# Side-chain replacements in a minibinder against a bacterial glyoxalase

The target was a glyoxalase from a Flavobacteriales bacterium.

Target sequence: MIRKPEERPKIKTLSKTRNPLPTEEFQNQTLRPILKMKNEILLAFFKTYIQNKKINWTDKSKKKKEAFIFETLSKDQTFKNSIVHLILGNFSLEEFNQYNENPKEYNKRIWQMVQQRISSQVI

Starting minibinder sequence: SPEEILKKLSDTQKALASMYIFHQPRENPEFSKRFWKAFKKTIDFDKVIAEFLKDPDALAFIKQ

This is the structural model for those sequences.
Amino acid sequence: MIRKPEERPKIKTLSKTRNPLPTEEFQNQTLRPILKMKNEILLAFFKTYIQNKKINWTDKSKKKKEAFIFETLSKDQTFKNSIVHLILGNFSLEEFNQYNENPKEYNKRIWQMVQQRISSQVI
Amino acid sequence: SPEEILKKLSDTQKALASMYIFHQPRENPEFSKRFWKAFKKTIDFDKVIAEFLKDPDALAFIKQ
């Protein structure tokens, strides 16, 4: 049932760190490729969210768009949980086992990376 | 009920449910419809998990 991650894009410049921590290695080898692979569905989640909240996104200034993504969204635990599950649902069992060694730290990292990825494309 | 089961799931079991959900869509075109129908109203992934817990195979997967 669980598929291997053979379809993921390769990231040429994954790490410059001489001795990466396991969390840093997981970020570079697992999280970044999944975020790139799931880019369009991440944008669809965001688009659905702002439509449900009846937000006129195009009318917001750049400063207001930044505050929404980095401040307002961070307070919506239900949406953050949905984003985290969108990403972790793509793990192999081996990747899931590694995630489970420190799920709170990996959840924070996933959210930070998603915020940056969404902001770079919708601001 | 799926909602009662959902309330009893650990964080680990919810993560396994998400893996079940996202590894199914490539083999079942109806998955996208079920997923977005469950998610669209609430932007709440727990509701998506509850929908897919109706599948007996989902329960087997998260219990391993």

All structures and changes in binding described here came from computation, not from measurement.

## F22Q/F35W

The double replacement F22Q/F35W was predicted to be deleterious. Gln22 retained the contacts of Phe22 with target Leu86 and Gly89, adding hydrogen bonds to Asn90 and the His85 backbone. However, Trp35 lost the hold that Phe35 had on target Phe45, and neighbouring contacts rearranged. The new hydrogen bonds apparently did not offset these changes, although neither replacement could be blamed alone. The starting design remained the parent sequence.

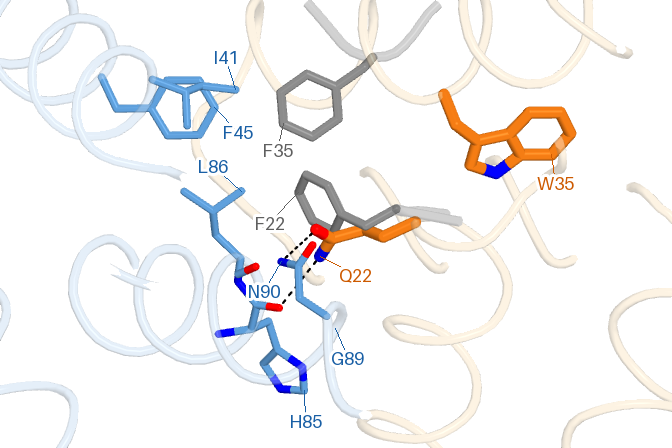
F22Q/F35W near target Phe45, His85, Leu86 and Asn90, with old side chains gray, new ones orange and target residues blue. In every panel, a dashed line is a polar contact in that particular model; the text counts only contacts that most of the models share.

## F22Y/D44Q

The F22Y/D44Q mutant scored far below the parent sequence and was dropped. Binder Phe22 had rested against target Leu86 and Gly89, and binder Asp44 against target Thr78, but the mutant could not be placed reliably. Burying a tyrosine hydroxyl on a nonpolar patch may have been costly, though its effect was not isolated.

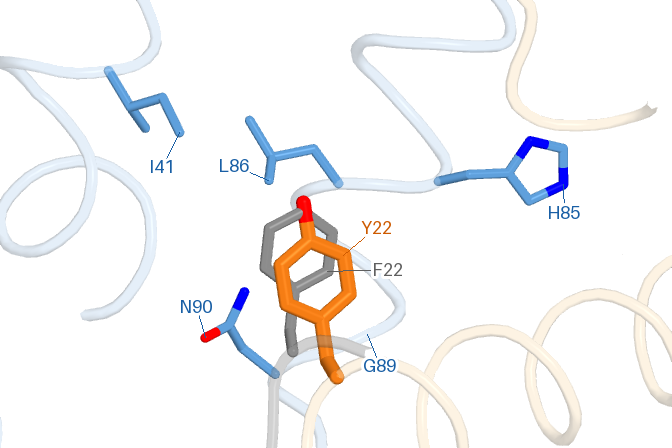
F22Y with target His85, Leu86, Gly89 and Asn90.

## A15L

A15L was predicted to be neutral and was not retained. Leu15 touched target Leu88 and Phe96, as alanine had, while binder Leu16 lost its contact with Phe96. The larger side chain seemed to redistribute hydrophobic packing without improving it.

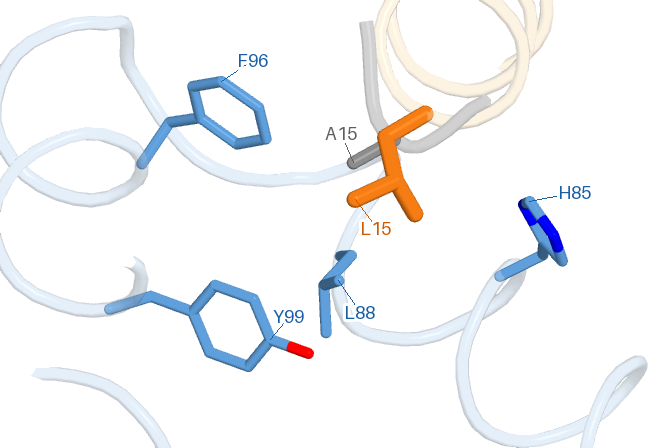
A15L beside target His85, Leu88, Phe96 and Tyr99.

## A15R/D44L

For A15R/D44L, the predicted effect was strongly negative, and the parent sequence stood. No dependable bound arrangement emerged. Arginine introduced a charge where Ala15 had met the hydrophobic target residues Leu88 and Phe96, while leucine removed one from the binder loop beside target Thr78. Either could have been responsible.

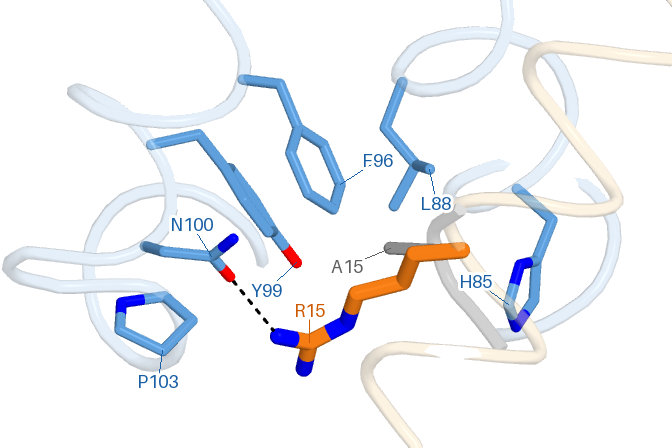
A15R with target Leu88, Phe96, Tyr99 and Asn100.

## D44E/D46E

D44E/D46E was expected to hurt binding greatly and was discarded. Binder Asp44 had contacted target Thr78, and binder Asp46 had only grazed target Asn81; the mutant's position was uncertain. Both replacements preserved charge, hinting that side-chain length mattered, but these sparse contacts did not explain so large a loss.

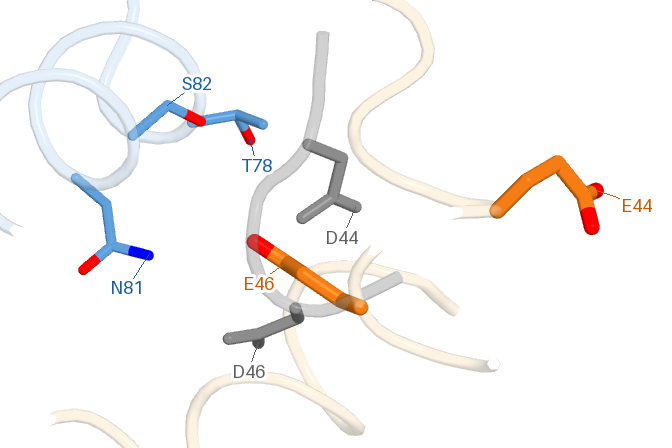
D44E/D46E, overlaid on the earlier design's pose, near target Thr78, Asn81 and Ser82.

## M19R/F61I

The M19R/F61I pair was predicted to be highly deleterious and was set aside. Binder Met19 had nestled among target Ile2, Gly89, Leu93 and Phe96, with binder Phe61 also reaching Ile2. The mutant yielded no trustworthy complex. A charge in this nonpolar patch was a plausible cause, although loss of the aromatic ring could have contributed.

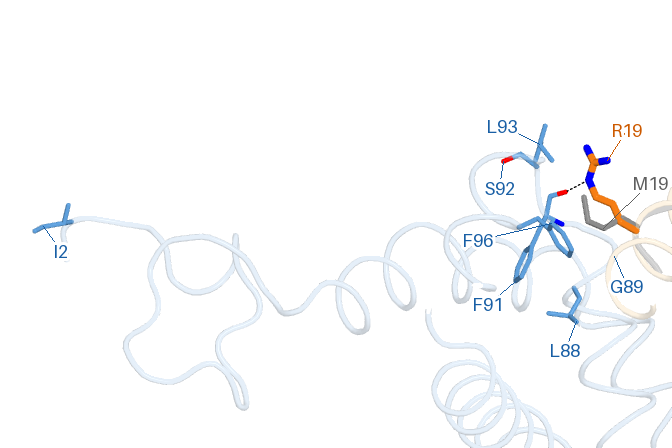
M19R among target Ile2, Gly89, Leu93 and Phe96.

## S18A

S18A scored above the parent sequence and was carried forward. Ser18 had both touched and hydrogen-bonded to target His85, whereas Ala18 kept only the packing. Elsewhere, binder Lys41 gained a backbone hydrogen bond to target Asn52, and binder Ala15 lost contact with target Leu88. Alanine favors helices and is easier to bury than serine, which may have outweighed the lost bond.

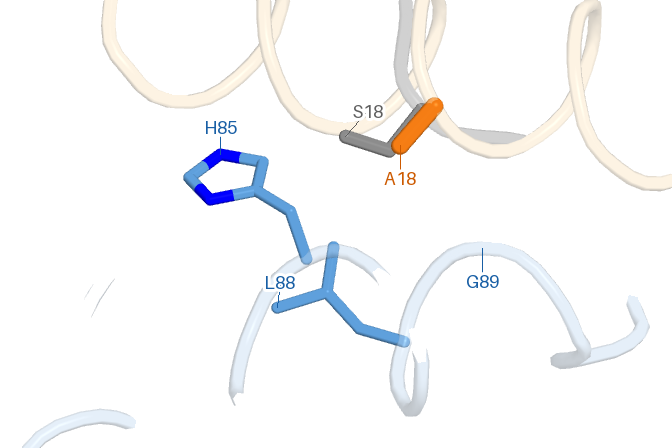
S18A facing target His85, Leu88 and Gly89.

## W36Y

W36Y had a strongly negative predicted effect and was not kept. Trp36 had lain across target Ala44, Phe45 and Thr48, and with tyrosine the binding mode became uncertain. The broad indole probably covered this helical surface in a way that a smaller, hydroxyl-bearing ring could not.

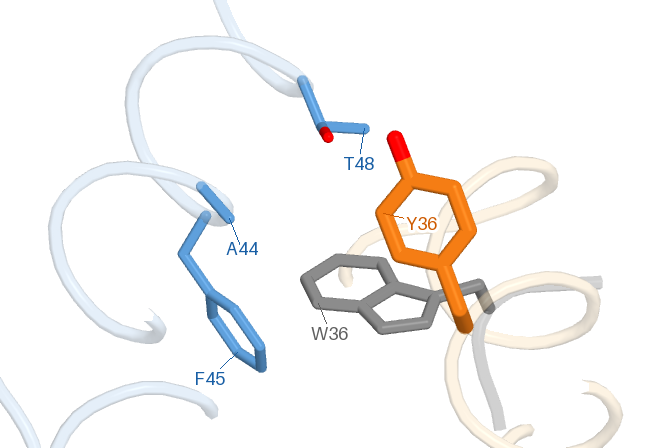
W36Y against target Ala44, Phe45 and Thr48.

## A15D/D46E

Combining A15D with D46E was expected to hurt severely, so the parent sequence was unchanged. Binder Ala15 had touched target Phe96, while binder Asp46 lay at the fringe near target Asn81. No reliable complex was obtained. A carboxylate beside a hydrophobic ring may have been unfavorable, but D46E also appeared in an earlier low-ranking mutant and could not be ruled out.

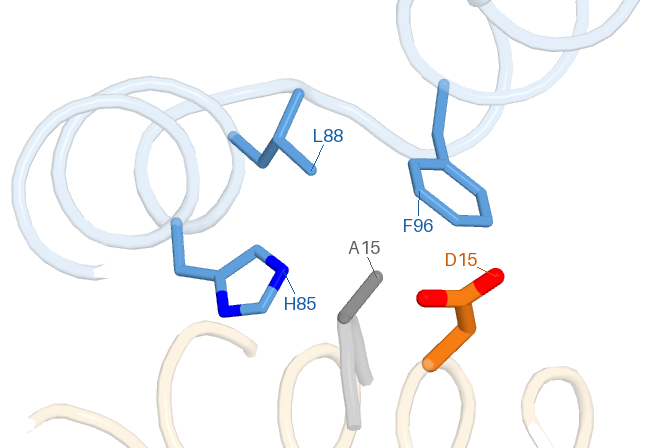
A15D near target His85, Leu88 and Phe96.

## F22M

F22M was predicted to be beneficial and joined S18A in the parent sequence. Met22 contacted target Leu86 and Gly89, just as Phe22 had, so the contacts alone did not explain the gain. Flexible, nonpolar methionine may have followed the surface more closely than a rigid ring.

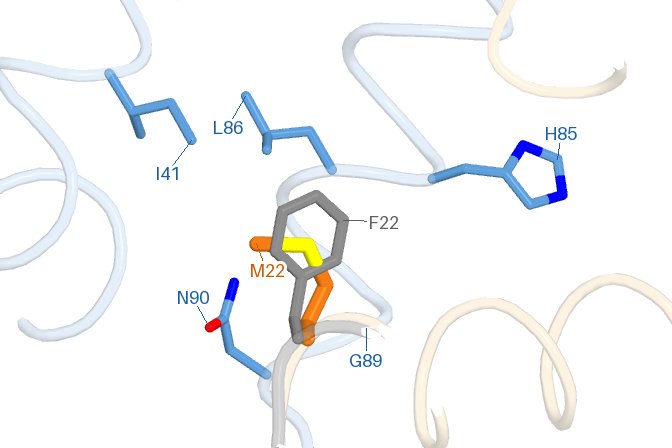
F22M with target Ile41, Leu86, Gly89 and Asn90.

## F39L

F39L scored far below the parent sequence and was rejected. Leu39 still reached target Phe45, as Phe39 had, but binder Phe35 and Trp36 both lost contact with that ring. This suggested that Phe39 supported an aromatic cluster whose geometry leucine could not maintain.

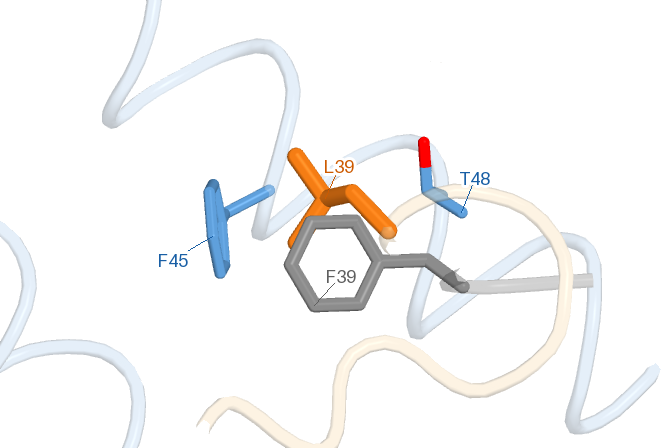
F39L beside target Phe45 and Thr48.

## K40L

The predicted effect of K40L was large and negative, and lysine was retained. Lys40 had made only marginal contact with target Asn52 in this parent sequence, yet the mutant had no well-defined placement. The contacts offered no clear explanation.

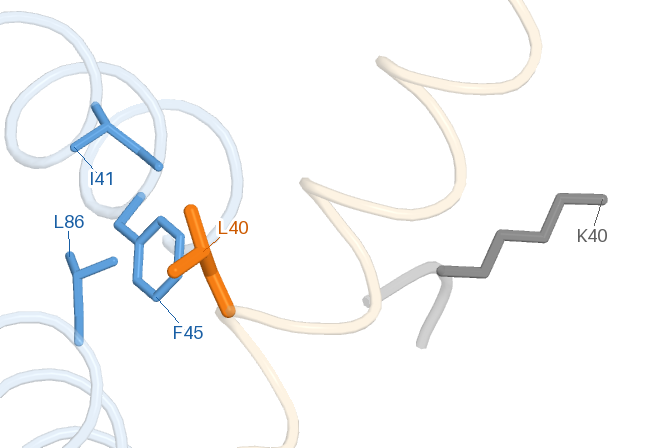
K40L, superimposed on the earlier design's pose, with target Ile41, Phe45 and Leu86.

## L16E

L16E was predicted to be strongly deleterious and was dropped. Leu16 had leaned on target Phe96, whereas the mutant could not be positioned with confidence. Glutamate probably replaced a useful hydrophobic contact with a charge that was costly to shield from water.

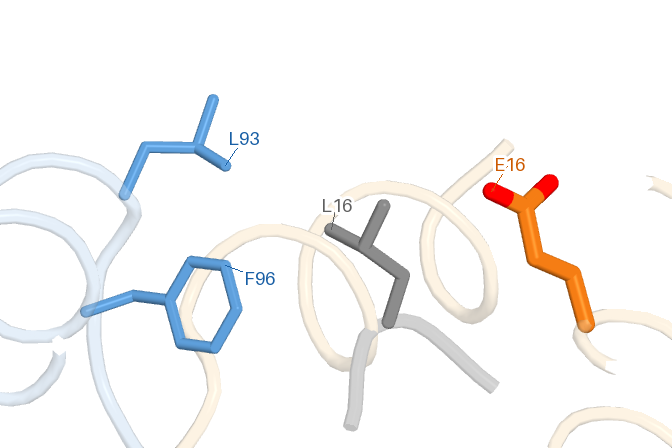
L16E, overlaid on the earlier design's pose, near target Leu93 and Phe96.

## I43L

The I43L mutant scored about level with the parent sequence, which was kept. Like isoleucine, Leu43 touched target Thr48 and Tyr49 and formed a backbone hydrogen bond to Ser82, but it exchanged contact with target Phe79 for Asn52. This loop position appeared to accept either aliphatic shape.

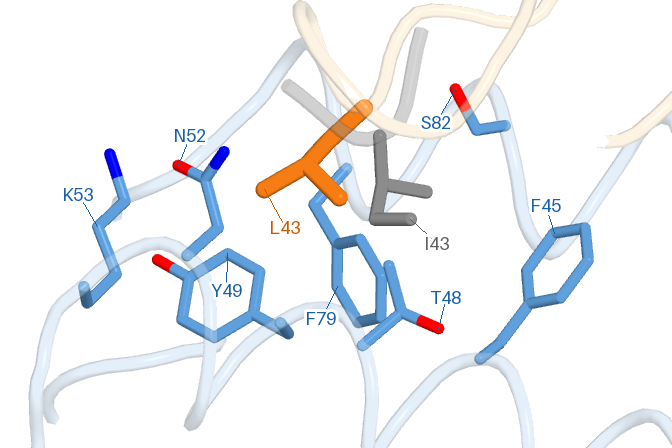
I43L among target Thr48, Tyr49, Asn52, Phe79 and Ser82.

## M22I

M22I was expected to hurt binding substantially and was not adopted. Met22 had covered target Leu86 and Gly89, but no credible bound model was found with isoleucine. Hydrophobicity alone therefore seemed insufficient. Unlike methionine and phenylalanine, isoleucine branches next to the backbone, which may have crowded the two helices where they met.

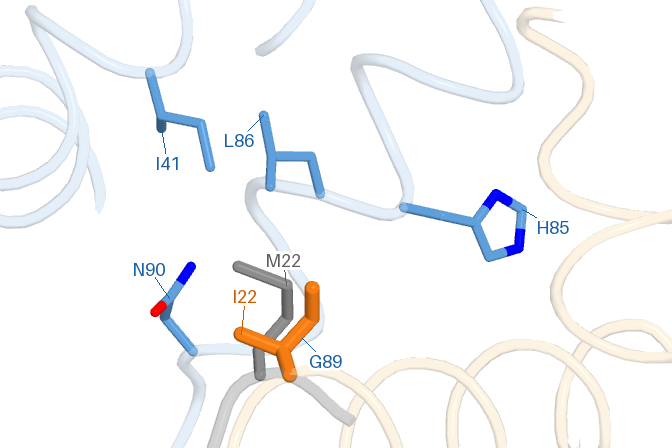
M22I with target Ile41, Leu86, Gly89 and Asn90.

## A15G/I43L

A15G/I43L was expected to help, and both replacements entered the parent sequence. Ala15 had contacted target Leu88 and Phe96, whereas Gly15 only skimmed these residues and His85. Leu43 again traded target Phe79 for Asn52, and binder Phe39 now reached Phe79. Because I43L alone had been neutral, the gain appeared to require Gly15, by itself or together with Leu43. Removing a methyl group may have let the binder settle differently, although the earlier tolerance of Leu15 argued against simple crowding.

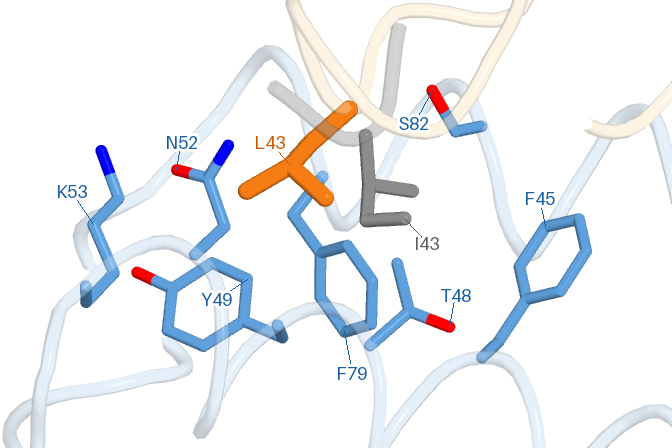
I43L with target Phe45, Thr48, Tyr49, Asn52 and Phe79.

## L16I/K40Y

L16I/K40Y scored far below the updated parent sequence and was discarded. Ile16 largely withdrew from target Phe96. Tyr40 gained contacts with target Ala44, Phe45 and Thr48 but lacked the backbone hydrogen bond that Lys40 had made to target Asn52. Binder Met19, Phe35 and Trp36 also lost their respective contacts with target Leu93, Phe45 and Ala44. The new packing may have come at the expense of established contacts, though the two replacements were not separated.

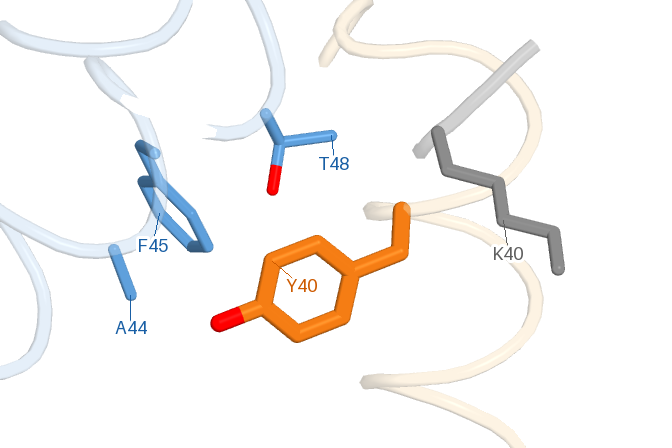
K40Y against target Ala44, Phe45 and Thr48.

## R26F

The predicted effect of R26F was negligible, and arginine stayed. Phenylalanine removed a positive charge near target Lys38 and made a hydrophobic contact with target Ile41, while binder Phe45 lost contact with target Leu86. These changes may have cancelled, or repulsion at this loop may have been weak from the outset.

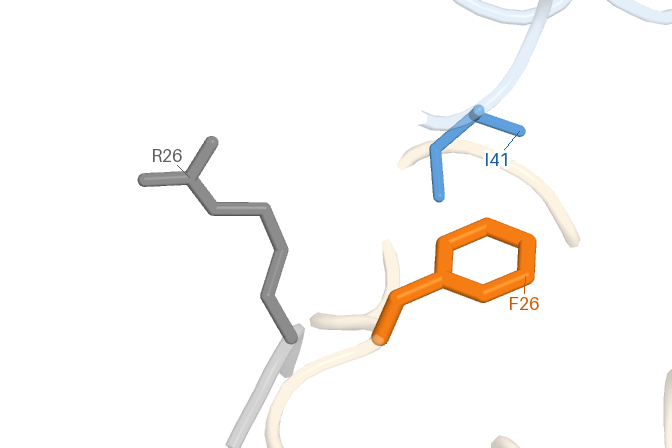
R26F near target Ile41, with the old binder superimposed on the new pose.

## F45Q

F45Q was predicted to be highly deleterious and was rejected. Binder Phe45 had lain against target Ser82, His85 and Leu86, with a backbone hydrogen bond to Ser82. The mutant's bound orientation was unresolved. Glutamine could in principle make the same backbone bond, so loss of the ring's packing was the likelier cause.

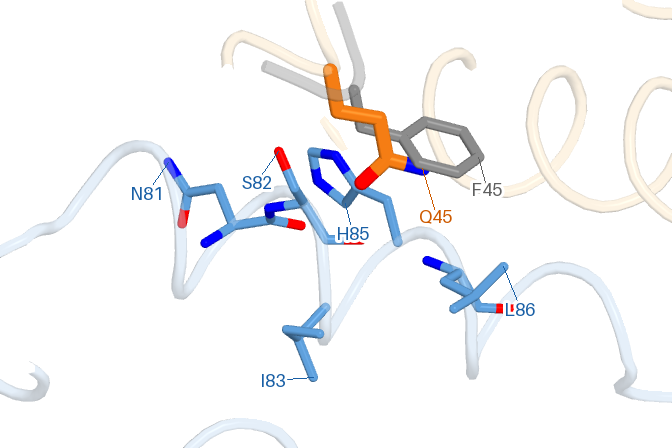
F45Q beside target Ser82, His85 and Leu86.

## A15G/S18A/F22M/I43L

The best design overall carried A15G/S18A/F22M/I43L. It scored far above the starting design, and its interface was predicted with confidence.

Final sequence: SPEEILKKLSDTQKGLAAMYIMHQPRENPEFSKRFWKAFKKTLDFDKVIAEFLKDPDALAFIKQ

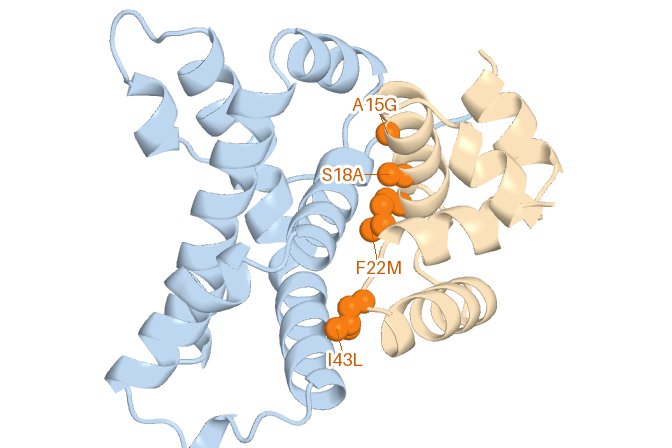
The whole final complex, with the target pale blue, the binder pale orange and side chains that differ from the start as orange spheres.

The predictions favored a largely hydrophobic binder face supported by backbone hydrogen bonds. Along the target surface from His85 to Phe96, they preferred binder Leu16, a small nonpolar Ala18 and a flexible Met22. Binder Met19 supplied further packing there, and binder His23 hydrogen-bonded to the backbone of target Gly89. Glycine was favored at binder position 15 in combination with Leu43.

Around target Phe45 and Thr48, the preferred arrangement was the aromatic cluster of binder Phe35, Trp36 and Phe39, in which the smaller side chains tried at 36 and 39 were heavily penalized. Binder position 43 accepted isoleucine or leucine, and position 45 favored phenylalanine over glutamine. The backbones at these two positions bonded to target Ser82, while those of binder Lys40 and Lys41 bonded to target Asn52.

In the binder, the predictions argued against glutamate at 16, isoleucine at 22 and leucine at 40. Charges at 15 and 19, polar groups at 22 and changes to Asp44 or Asp46 also looked risky, although that evidence came only from double mutants. Overall, predicted binding seemed to depend more on preserving a close nonpolar fit than on adding side-chain hydrogen bonds or bulk.